Interviewer: The target is ChrR Cupin-like domain-containing protein from Modestobacter sp. DSM 44400, perhaps one domain of it.
Target sequence, numbered straight along the chain: MDPDERIPYRGEQPYGVSDDLVVLGALDIDASDERLWVSQARDVTFRPLLLSVSQGYFVNILRVRRSGILSRHRHAGPVHALTLRGRWHYLEHDWWAEEGGYSFEPPGDIHTLEVPDGVEEMTTLFHVTGAYI
Starting nanobody, numbered the same way: QVQLVESGGGLVQPGGSLRLSCAASGFTFDDSNFYWVRQAPGKGPEWLSHMDIERGDTKYTDSVKGRFTISRDNAKNTLYLQMNSLKPDDTAVYYCVAFILDEIMAFYWGQGTQVTVSS

The two are predicted to dock like this:
């Protein structure tokens, strides 16, 4: 490869382009500093990665250290989830979110999220869009 | 409908003080956890402080501990952030964020209020 052919774009950027955000090692939850985790409820913490007020979405890593029903909710926008540890499911569906799995939820239905007995920790990255209705 | 309205931001000199307010409506204020979050241009959100209703305590990040104080007035449905000894690095948009205990995947936030610390 000719190094001179690997030339970045040198023109003017479009007006109003926001800066990138890079969070190295975000998925290595065992190495994370506990100060990065924010309390949400008893035995429930989250690590915020992104909050976009103007675009109405957020990305958090949720960490749950208890079993049971955690929420019943309806999302106005799509939800992407990457399960990093443990497992969880919605009572309304037959599928399970398993460690290493990706799940996509189109907007609409009311879901009842459960972490089953026997799961000591459930950790999932959630990308929630169209939120706050 | 849930509403959070921040106010009290502005331009202040280094070493100065501001008190931010967050007026809340559309949900049970007394049963909610609250957070102050700031976001400077080109940076990720910094979750500065929160009040944990179940544990009855407050927590702060190291960058603001001792300078900022979170408080609430349940009679007025209002959350406050007292900011003292302000520094240029405190320049950001400040958001009030609420989490209702029964909705673990739903945060609510306001429009934000701009704080600028400059000579």
């Amino acid at each position: 490869m000719d190094p001179d052919e690997r030339i970045p774009y040198r023109g003017e950027q479009p007006y109003g382009v926001s800066d990138d955000l890079v969070v190295l090692g975000a998925l290595d939850i065992d190495a994370s500093d506990e100060r990065l985790w924010v309390s949400q409820a008893r035995d429930v913490t989250f690590r915020p990665l992104l909050l976009s007020v103007s675009q109405g979405y957020f990305v958090n890593i949720l960490r749950v250290r208890r079993s049971g029903i955690l929420s019943r909710h309806r999302h106005a926008g799509p939800v992407h989830a990457l399960t990093l540890r443990g497992r969880w499911h919605y009572l309304e569906h037959d599928w399970w979110a398993e460690e290493g799995g990706y799940s996509f939820e189109p907007p609409g239905d009311i879901h009842t999220l459960e972490v089953p007995d026997g799961v000591e920790e459930m950790t999932t990255l959630f990308h929630v869009t169209g939120a706050y209705i | 409908q849930v509403q959070l309205v921040e106010s009290g931001g502005g331009l202040v000199q280094p070493g100065g003080s501001l008190r931010l307010s967050c007026a809340a409506s559309g949900f049970t204020f007394d049963d909610s956890n609250f957070y102050w979050v700031r976001q400077a241009p080109g940076k990720g959100p910094e979750w500065l402080s929160h009040m944990d209703i179940e544990r009855g305590d407050t927590k702060y990040t190291d960058s603001v501990k001792g300078r900022f104080t979170i408080s609430r007035d349940n009679a007025k449905n209002t959350l406050y952030l007292q900011m003292n000894s302000l520094k240029p690095d405190d320049t950001a948009v400040y958001y009030c964020v609420a989490f209702i205990l029964d909705e673990i995947m739903a945060f609510y936030w306001g429009q934000g209020t701009q704080v600028t610390v400059s000579s």
Everything we say about binding here is calculated from modelled structures; none of it has been measured.

Interviewer: The first candidate carries four mutations: Phe34 to Met in CDR1, and Phe99 to Val, Met105 to Ile and Ala106 to Gly in CDR3. In the starting design Phe99 packs against the target's Gln40, and Met105 against its His73, His75 and Phe126. Phe34 and Ala106 make no steady contact. What is the impact on binding strength?

Designer: Predicted binding strength increases, so this candidate becomes the incumbent. Val99 still rests on Gln40, and Ile105 keeps His75 and Phe126 but lets go of His73. Neighbouring Ile104 now also reaches the target's Leu62. Those are small changes, and they don't show which mutation helps.

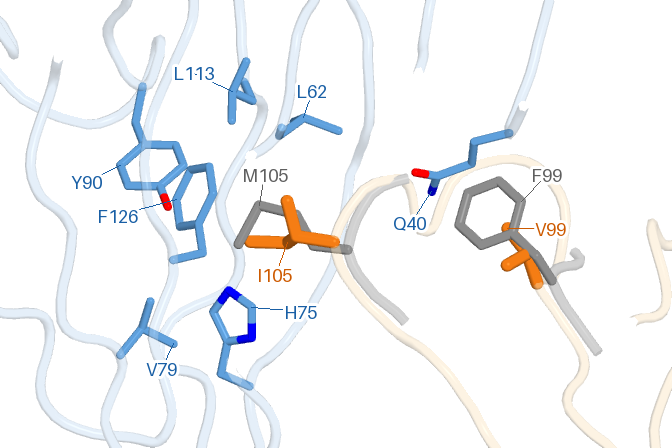
Close-up of Met105 to Ile and Phe99 to Val, with old side chains in gray, new ones in orange and target residues such as Gln40, His75 and Phe126 in blue. Throughout, dashed lines are the polar contacts of just the one model drawn; the discussion ignores those that don't recur across predictions.

Interviewer: Next, Tyr35 to Val, Ile104 to Leu, Ile105 to Arg and Gly106 to Glu. Tyr35 packs on the target's Val38 and Phe46, and its side chain hydrogen-bonds to the backbone of Ser39. Ile104 sits on Leu62, Leu70 and Ser71, with a backbone hydrogen bond to Gln40. Ile105 covers His75 and Phe126, and Gly106 touches nothing steadily. Could this set cost the binder some of its grip?

Designer: Yes, the grip is predicted to loosen, and the incumbent stays. Arg105 does find partners, a salt bridge with the target's Glu105 and a hydrogen bond to Tyr90. But Val35 only grazes Val38, and Trp109 loses Gly56 and Tyr57. Valine is smaller than tyrosine and has no hydroxyl, which may be part of the loss; the four mutations can't be separated here.

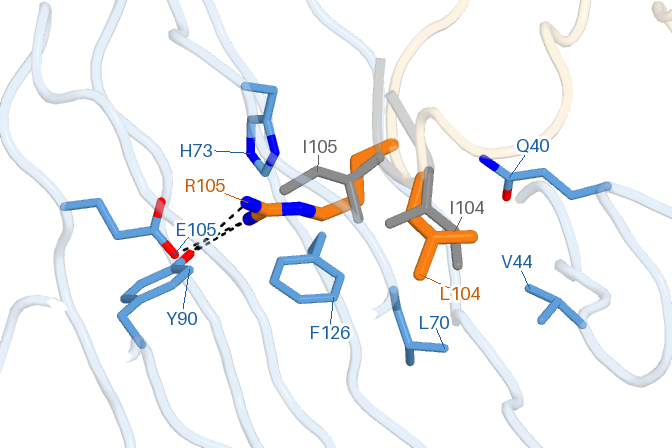
Close-up of Ile105 to Arg and Ile104 to Leu, with target residues including Gln40, Leu70, Tyr90 and Glu105.

Interviewer: Now Tyr35 to Phe, Asp102 to Gly, Ile105 to Leu and Phe107 to Pro. Tyr35 and Ile105 have the contacts just described. Asp102 shares a backbone-to-backbone hydrogen bond with the target's Arg72, and Phe107 packs on Gln40, Phe46 and Phe58. Does the set confer improved recognition?

Designer: No, recognition is predicted to worsen by a large margin, so the incumbent is kept. The model finds no placement it can trust, which leaves no new contacts to read. One plausible contributor is proline at 107, which has no aromatic ring to offer Phe46 and Phe58.

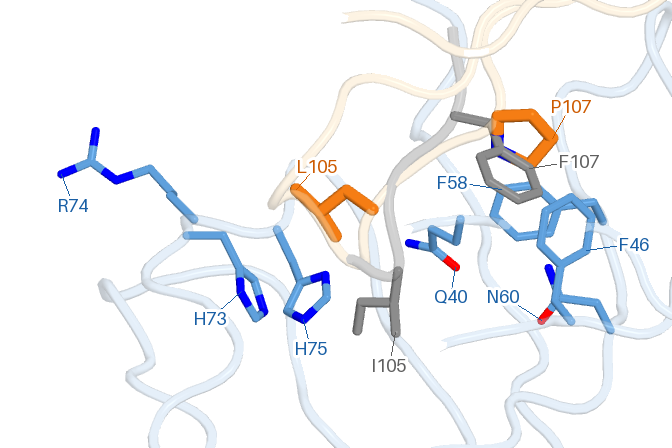
Close-up of Ile105 to Leu and Phe107 to Pro, with target residues including Gln40, Phe46, Phe58 and His75.

Interviewer: I'm thinking about Ile105 to Glu, Gly106 to Thr and Phe107 to Gly. That gives up Ile105's packing on His75 and Phe126, and Phe107's on Gln40, Phe46 and Phe58, while Gly106 has no steady contact to lose. Worth it?

Designer: Probably not; binding is predicted to fall, and the incumbent holds its place. Glu105 hydrogen-bonds to Ser71 and His73 and still packs on His73, His75 and Phe126. Thr106 makes only glancing contacts, and Gly107 just brushes Phe58. Glycine has no side chain to fill the space beside the two phenylalanines, and that probably outweighs what Glu105 gains.

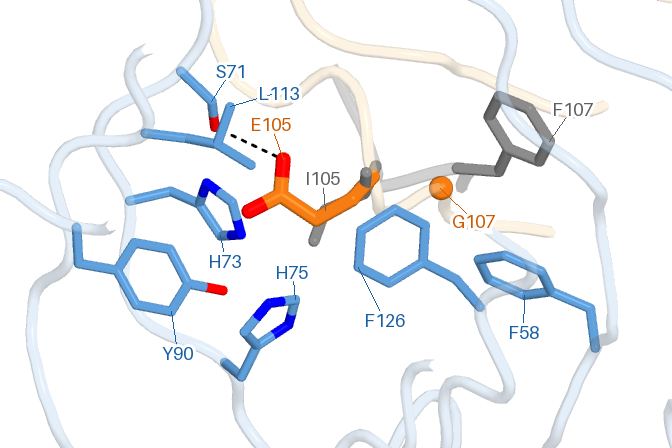
Close-up of Ile105 to Glu and Phe107 to Gly, with target residues including Phe58, Ser71, His73 and Phe126.

Interviewer: Here is another set: Tyr35 to Asp, Asp102 to Phe, Ile105 to Leu and Tyr108 to Ile. Tyr35, Asp102 and Ile105 touch what they did before, and Tyr108 packs on the target's Tyr132. Is this candidate a poorer binder than the incumbent?

Designer: No, it is predicted to be about equivalent, which isn't enough to replace the incumbent. Asp35 and Ile108 make no steady contact, and Phe102 only skims Leu70 and Ser71. Leu105 packs on Phe126 and Val128. Elsewhere, Asn33 and Ile104 lose their hydrogen bonds to Gln40, while Glu103 gains one to Gln40 through its backbone and another to the backbone of Arg72 through its side chain. The gains and losses may roughly cancel.

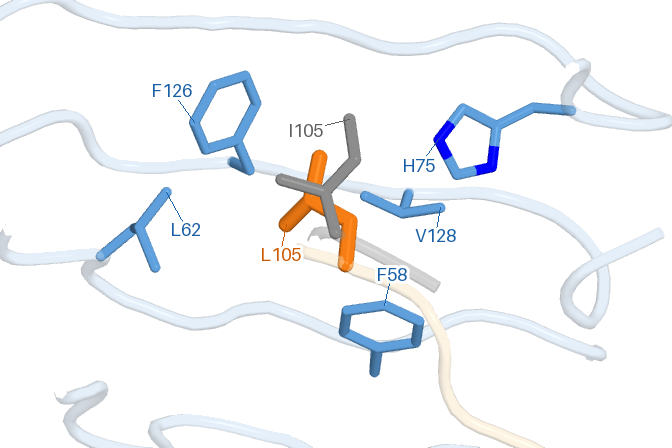
Close-up of Ile105 to Leu, with target residues including Phe58, His75, Phe126 and Val128.

Interviewer: True or false: with Tyr35 to Arg, Phe107 to Trp and Tyr108 to Glu together, the binder no longer binds as well as the incumbent? The old residues pack on Val38 and Phe46 (Tyr35), on Gln40, Phe46 and Phe58 (Phe107), and on Tyr132 (Tyr108). Tyr35 also has its hydrogen bond to Ser39.

Designer: True, it is predicted to bind far less well, and the incumbent remains. Again no dependable placement emerges, so there are no contacts to explain the drop. Nothing here singles out any of the three, tryptophan included.

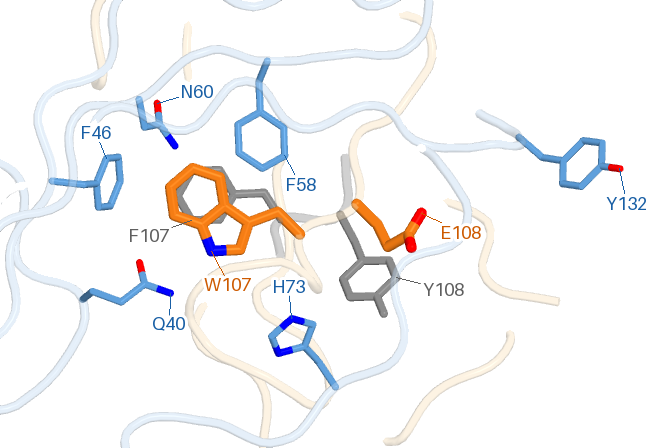
Close-up of Phe107 to Trp and Tyr108 to Glu, with target residues including Phe46, Phe58, Asn60 and Tyr132.

Interviewer: What about Tyr35 to Ser, Ile104 to Asn and Phe107 to Tyr? Ile104 is the residue on Leu62, Leu70 and Ser71 with the backbone bond to Gln40; the other two are as before. What happens to binding strength?

Designer: It is predicted to decrease, so the incumbent stays. Tyr107 does well by itself, packing on Phe46, Phe58 and Asn60 and hydrogen-bonding to Asn60. Ser35 touches nothing steadily, though, and Asn104 only skims Arg72, His73 and Ile133. A polar asparagine is probably a poor replacement for isoleucine beside the target's leucines.

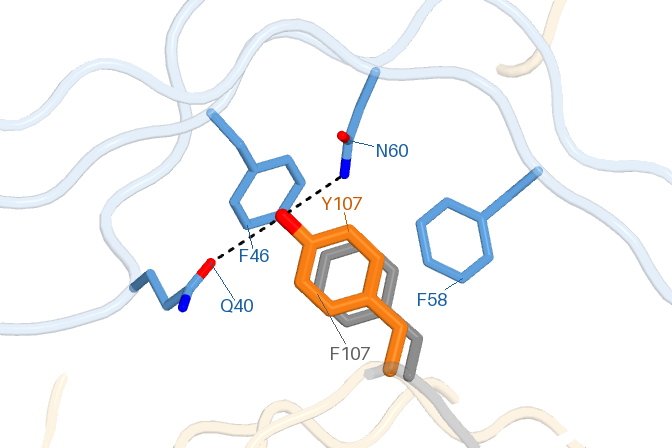
Close-up of Phe107 to Tyr, with target residues Gln40, Phe46, Phe58 and Asn60.

Interviewer: Now a single mutation, Asp102 to Asn. Asp102's contact is the backbone-to-backbone hydrogen bond with Arg72. Could the change cost the binder some of its grip?

Designer: No, the grip is predicted to stay about as before, and the incumbent is unchanged. Asn102 lightly touches Leu70, Ser71 and Arg72, and the backbone bond is gone. The aspartate's negative charge seems to matter little here.

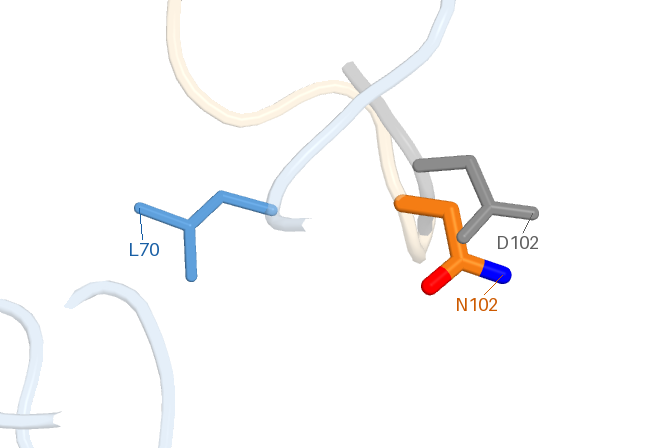
Close-up of Asp102 to Asn beside the target's Leu70.

Interviewer: Another single one: Ile104 to Leu, at the residue that packs on Leu62, Leu70 and Ser71. Does it confer improved recognition?

Designer: No; recognition is predicted to be essentially unaffected, and the incumbent stands. Leu104 keeps the backbone hydrogen bond to Gln40 and packs on Leu62, Leu70 and Leu113. The two side chains are similar in size and equally greasy, so they probably serve this patch alike.

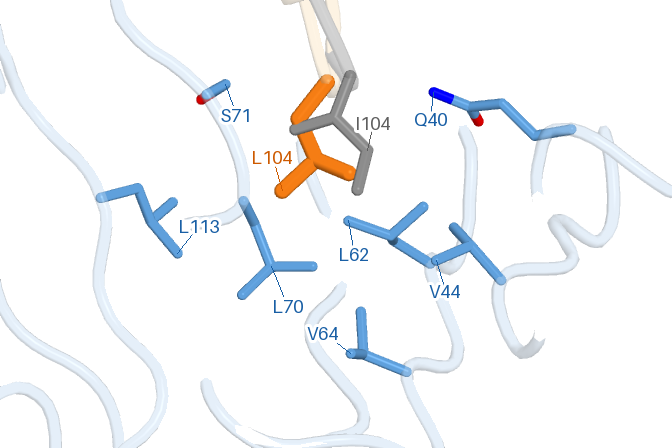
Close-up of Ile104 to Leu, with target residues including Gln40, Leu62, Leu70 and Leu113.

Interviewer: I'm thinking about Tyr35 to Asn, Asp102 to Pro and Ile104 to Arg. They replace Tyr35's packing and hydrogen bond, Asp102's backbone link to Arg72, and Ile104's contacts with the leucines. Worth it?

Designer: Probably not; binding is predicted to fall a long way, and the incumbent is retained. The model can't place this candidate reliably. Arg104 would bring a positive charge to a greasy patch, which may contribute, but the three changes come as a package.

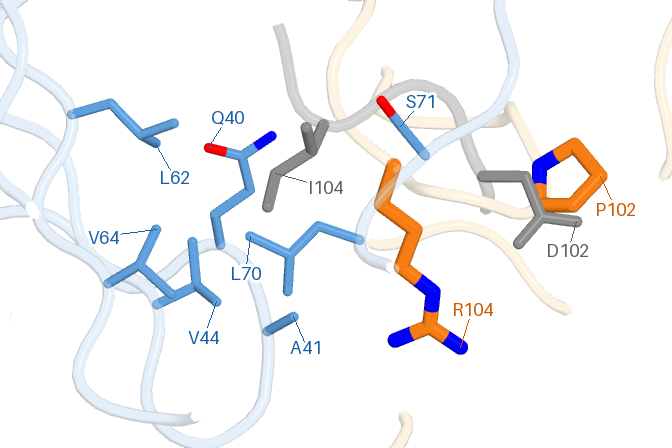
Close-up of Ile104 to Arg and Asp102 to Pro, laid onto the incumbent's pose, with target residues including Gln40, Leu62, Leu70 and Ser71.

Interviewer: Next, Asn33 to Tyr, Asp102 to Glu, Glu103 to Asp and Ile105 to Phe. Asn33's side chain hydrogen-bonds to the backbone of Gln40, and Glu103 packs on His73. Asp102 and Ile105 are as before. Is this a poorer binder than the incumbent?

Designer: No, about an equivalent one by prediction, so the incumbent stays. Tyr33 swaps the hydrogen bond for packing on Gln40 and Ala41. Asp103 keeps His73 and adds a hydrogen bond to Ser71, while Glu102 barely reaches Leu70. Phe105 spreads over Ser71, His73, His75, Leu113, Phe126 and Val128. That broader contact brings no predicted gain, and the contacts don't say why.

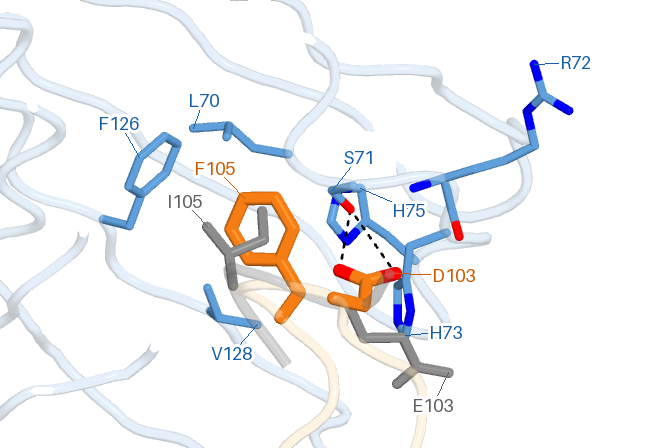
Close-up of Ile105 to Phe and Glu103 to Asp, with target residues including Ser71, His73, His75 and Phe126.

Interviewer: True or false: with Asp102 to Gly, Glu103 to Arg and Gly106 to Arg, the binder no longer binds as well as the incumbent? Asp102 has its backbone bond to Arg72, Glu103 packs on His73, and Gly106 has no steady contact.

Designer: True, it is predicted to bind far less well, and the incumbent is kept. No trustworthy placement comes out. Putting Arg103 close to the target's own Arg72 sets like charges near each other, which may be one cause.

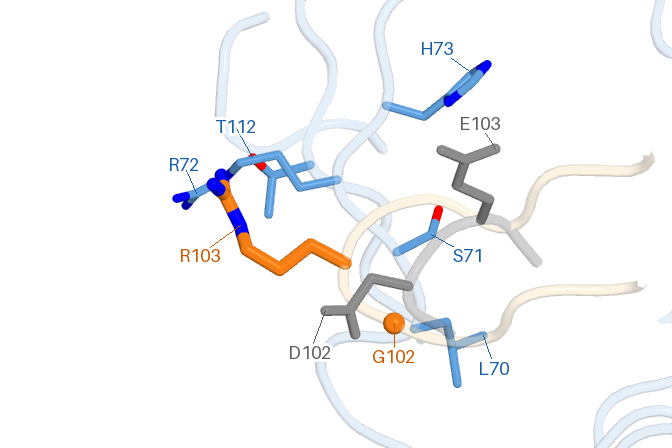
Close-up of Glu103 to Arg and Asp102 to Gly, laid onto the incumbent's pose, with target residues including Leu70, Arg72 and His73.

Interviewer: Take Tyr35 to Phe, Asp102 to Asn, Gly106 to Pro and Phe107 to Tyr. The old contacts are Tyr35's with Val38, Phe46 and Ser39, Asp102's with Arg72, and Phe107's with Gln40, Phe46 and Phe58. Gly106 has none. What is the impact on binding strength?

Designer: A decrease is predicted, and the incumbent stays. Phe35 packs on Val38 but, lacking the hydroxyl, loses the hydrogen bond to Ser39. Tyr107 packs on Phe58 and hydrogen-bonds to Asn60, Pro106 grazes Tyr132, and Asn102 grazes Leu70. Asp102 to Asn made little difference alone, so the fall more likely comes from the other three.

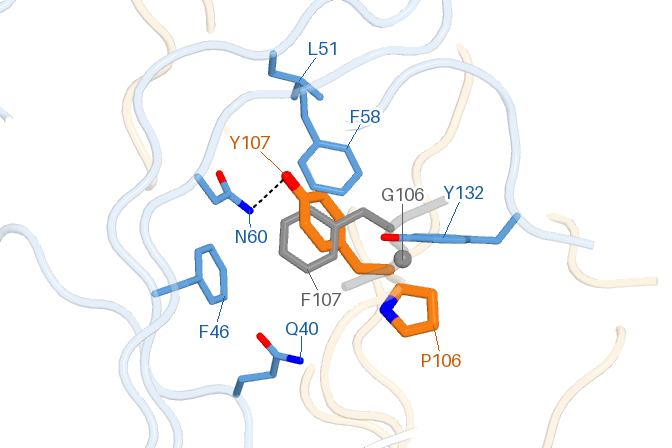
Close-up of Phe107 to Tyr and Gly106 to Pro, with target residues including Phe46, Phe58, Asn60 and Tyr132.

Interviewer: A single mutation again: Tyr108 to Ser. Tyr108 packs on the target's Tyr132. Could losing that ring cost some grip?

Designer: No, the grip is predicted to tighten, and this candidate is the new incumbent. Ser108's side chain hydrogen-bonds to the backbone of Tyr132, and Ile100 now packs on that same tyrosine. Val2 also reaches Ile133, and Gln39 hydrogen-bonds to the backbone of Leu51. The smaller side chain may simply leave room for its neighbours.

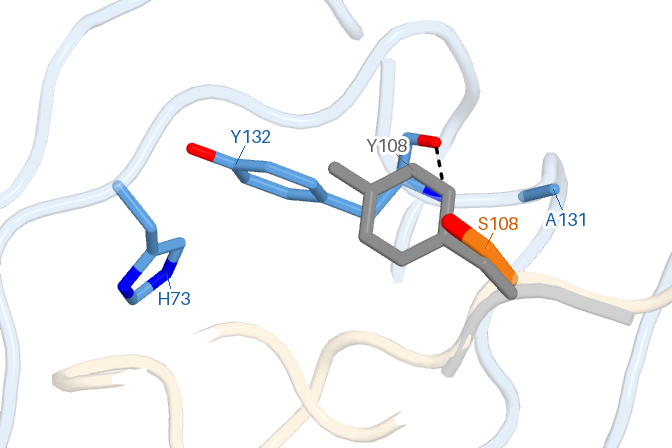
Close-up of Tyr108 to Ser, with target residues His73, Ala131 and Tyr132.

Interviewer: Working from that new incumbent, Phe107 to Val alone. Phe107 now packs on Phe46 and Phe58 and shares a backbone-to-backbone hydrogen bond with Tyr132. Does valine confer improved recognition?

Designer: No, recognition is predicted to worsen greatly, so the incumbent stays. Val107 holds only Phe58, and the bond with Tyr132 disappears. Valine is smaller and has no aromatic ring, so it probably fills this spot poorly.

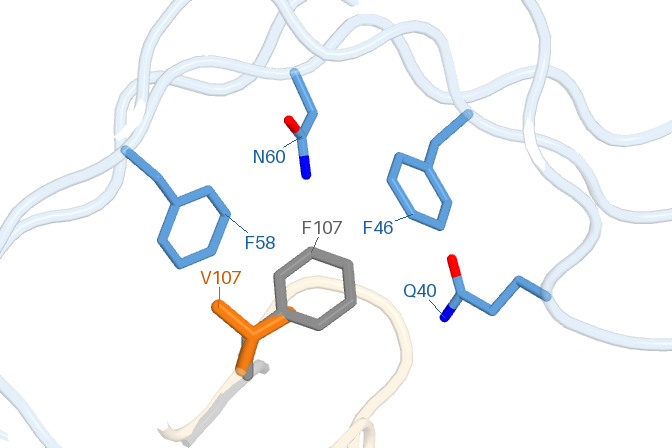
Close-up of Phe107 to Val, with target residues Gln40, Phe46, Phe58 and Asn60.

Interviewer: I'm thinking about Asp102 to Asn, Ile105 to Asn and Phe107 to Trp. In this incumbent Asp102 lightly touches Leu70, Ser71 and Arg72. Ile105 packs on His73, His75 and Phe126, and Phe107 is as you just described. Worth it?

Designer: Probably, yes. A large gain in binding is predicted, and this becomes the incumbent. Asn102 hydrogen-bonds to Gln40 through both its backbone and its side chain. Asn105 hydrogen-bonds to Asn60 and packs on Phe58, Phe126 and Val128. Trp107 covers Phe46, Phe58 and Asn60 and keeps the bond with Tyr132. A larger aromatic ring flanked by two polar side chains seems to suit this mixed surface, though the three arrive together.

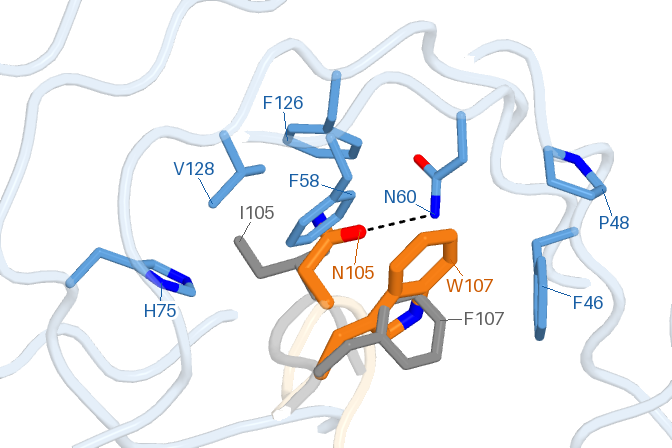
Close-up of Ile105 to Asn and Phe107 to Trp, with target residues including Phe46, Phe58, Asn60 and Phe126.

Interviewer: Now Glu103 to Asp, Trp107 to Phe and Ser108 to Tyr. Glu103 packs on Ser71 and Arg72 and hydrogen-bonds to His73 and the backbone of Arg72. Trp107 has the contacts you listed, and Ser108 lightly touches Ala131 and Tyr132. Is this a poorer binder than the incumbent?

Designer: Yes, a far poorer one by prediction, and the incumbent stays. Phe107 keeps Phe46 and Phe58 but loses Asn60 and the bond with Tyr132. Asp103 holds on to His73 and gains a backbone bond to Gln40, but gives up Arg72. Tyr108 only grazes Tyr132, and Glu54's salt bridge with Arg42 is lost. Phenylalanine's smaller ring may explain part of the drop.

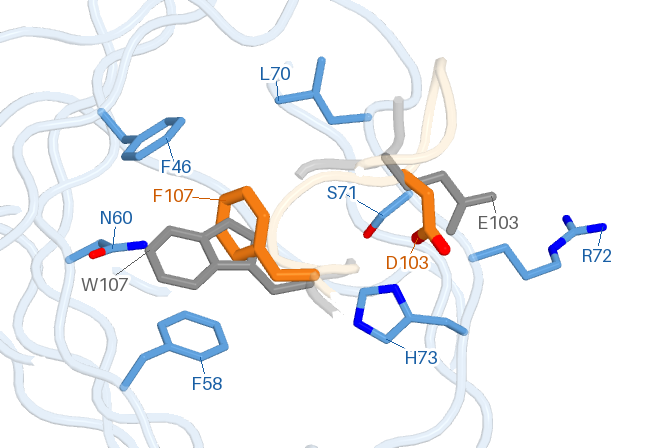
Close-up of Glu103 to Asp and Trp107 to Phe, with target residues including Phe46, Asn60, Arg72 and His73.

Interviewer: Last one. True or false: with Glu103 to Asp, Asn105 to Phe and Trp107 to Phe, the binder no longer binds as well as the incumbent? Glu103 and Trp107 are as before, and Asn105 packs on Phe58, Phe126 and Val128 with its hydrogen bond to Asn60.

Designer: True, it is predicted to bind less well, so the incumbent survives. Asp103 is well connected, to Gln40, Ser71, Arg72 and Tyr132. Phe105 packs widely, from Ser71 to Val128, and Phe107 packs on Gln40, Phe46 and Phe58. But neither phenylalanine touches Asn60. Phenylalanine can't form the side-chain hydrogen bond that Asn105 made there, which may matter.

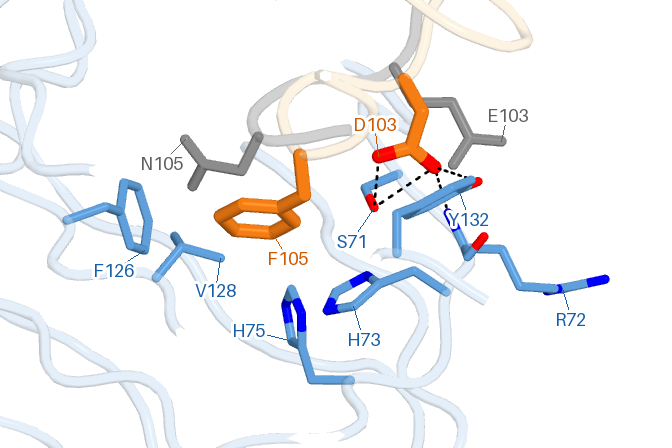
Close-up of Asn105 to Phe and Glu103 to Asp, with target residues including Ser71, His73, Phe126 and Tyr132.

Interviewer: So which candidate finishes as the overall best?

Designer: The one with Asn102, Asn105 and Trp107, which also carries Met34, Val99, Gly106 and Ser108 from earlier rounds. It is predicted to bind far better than the starting design.
Final nanobody sequence: QVQLVESGGGLVQPGGSLRLSCAASGFTFDDSNMYWVRQAPGKGPEWLSHMDIERGDTKYTDSVKGRFTISRDNAKNTLYLQMNSLKPDDTAVYYCVAVILNEINGWSWGQGTQVTVSS

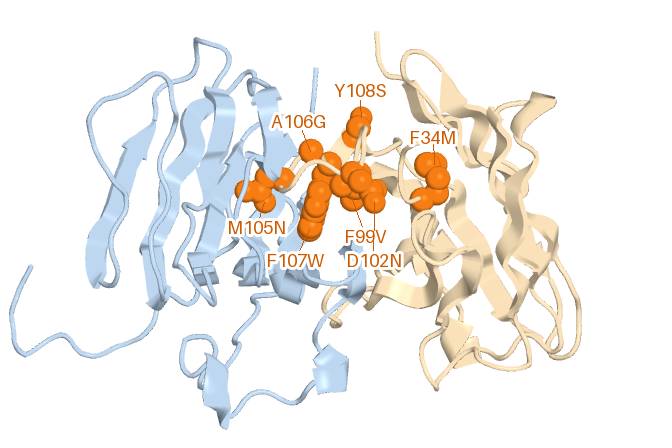
The whole final complex, with the target in pale blue, the binder in pale orange and the side chains that differ from the start as orange spheres.

Interviewer: What does this target want from a binder?

Designer: The predictions favor a large aromatic side chain at 107, against Phe46 and Phe58. Valine there is costly by itself, and glycine and proline appear only in losing sets. Tryptophan belongs to the best design, but it also sat in one failed set, so its surroundings matter.

At 104, keep a greasy side chain for Leu62 and Leu70. Isoleucine and leucine look interchangeable, while asparagine and arginine occur only in candidates that fall. Position 105 is more forgiving: isoleucine, leucine and phenylalanine all appear in designs that hold level, and asparagine, which can bond to Asn60, arrives with the largest gain. Arginine and glutamate there come only with losses.

Small serine at 108 is favored on its own evidence. Asparagine at 102 is neutral alone but part of the winning trio; glycine and proline there show up only in large failures. At 103, glutamate suits Arg72 and His73. Aspartate gives mixed results, and arginine is best avoided.

Tyr35 looks worth keeping for Val38, Phe46 and Ser39, with some doubt, since one candidate with aspartate there holds level. Around these, Trp47 and Trp109 cover greasy parts of the target, and Glu54 pairs with Arg42. None of those three was varied, so their importance is read from contacts alone.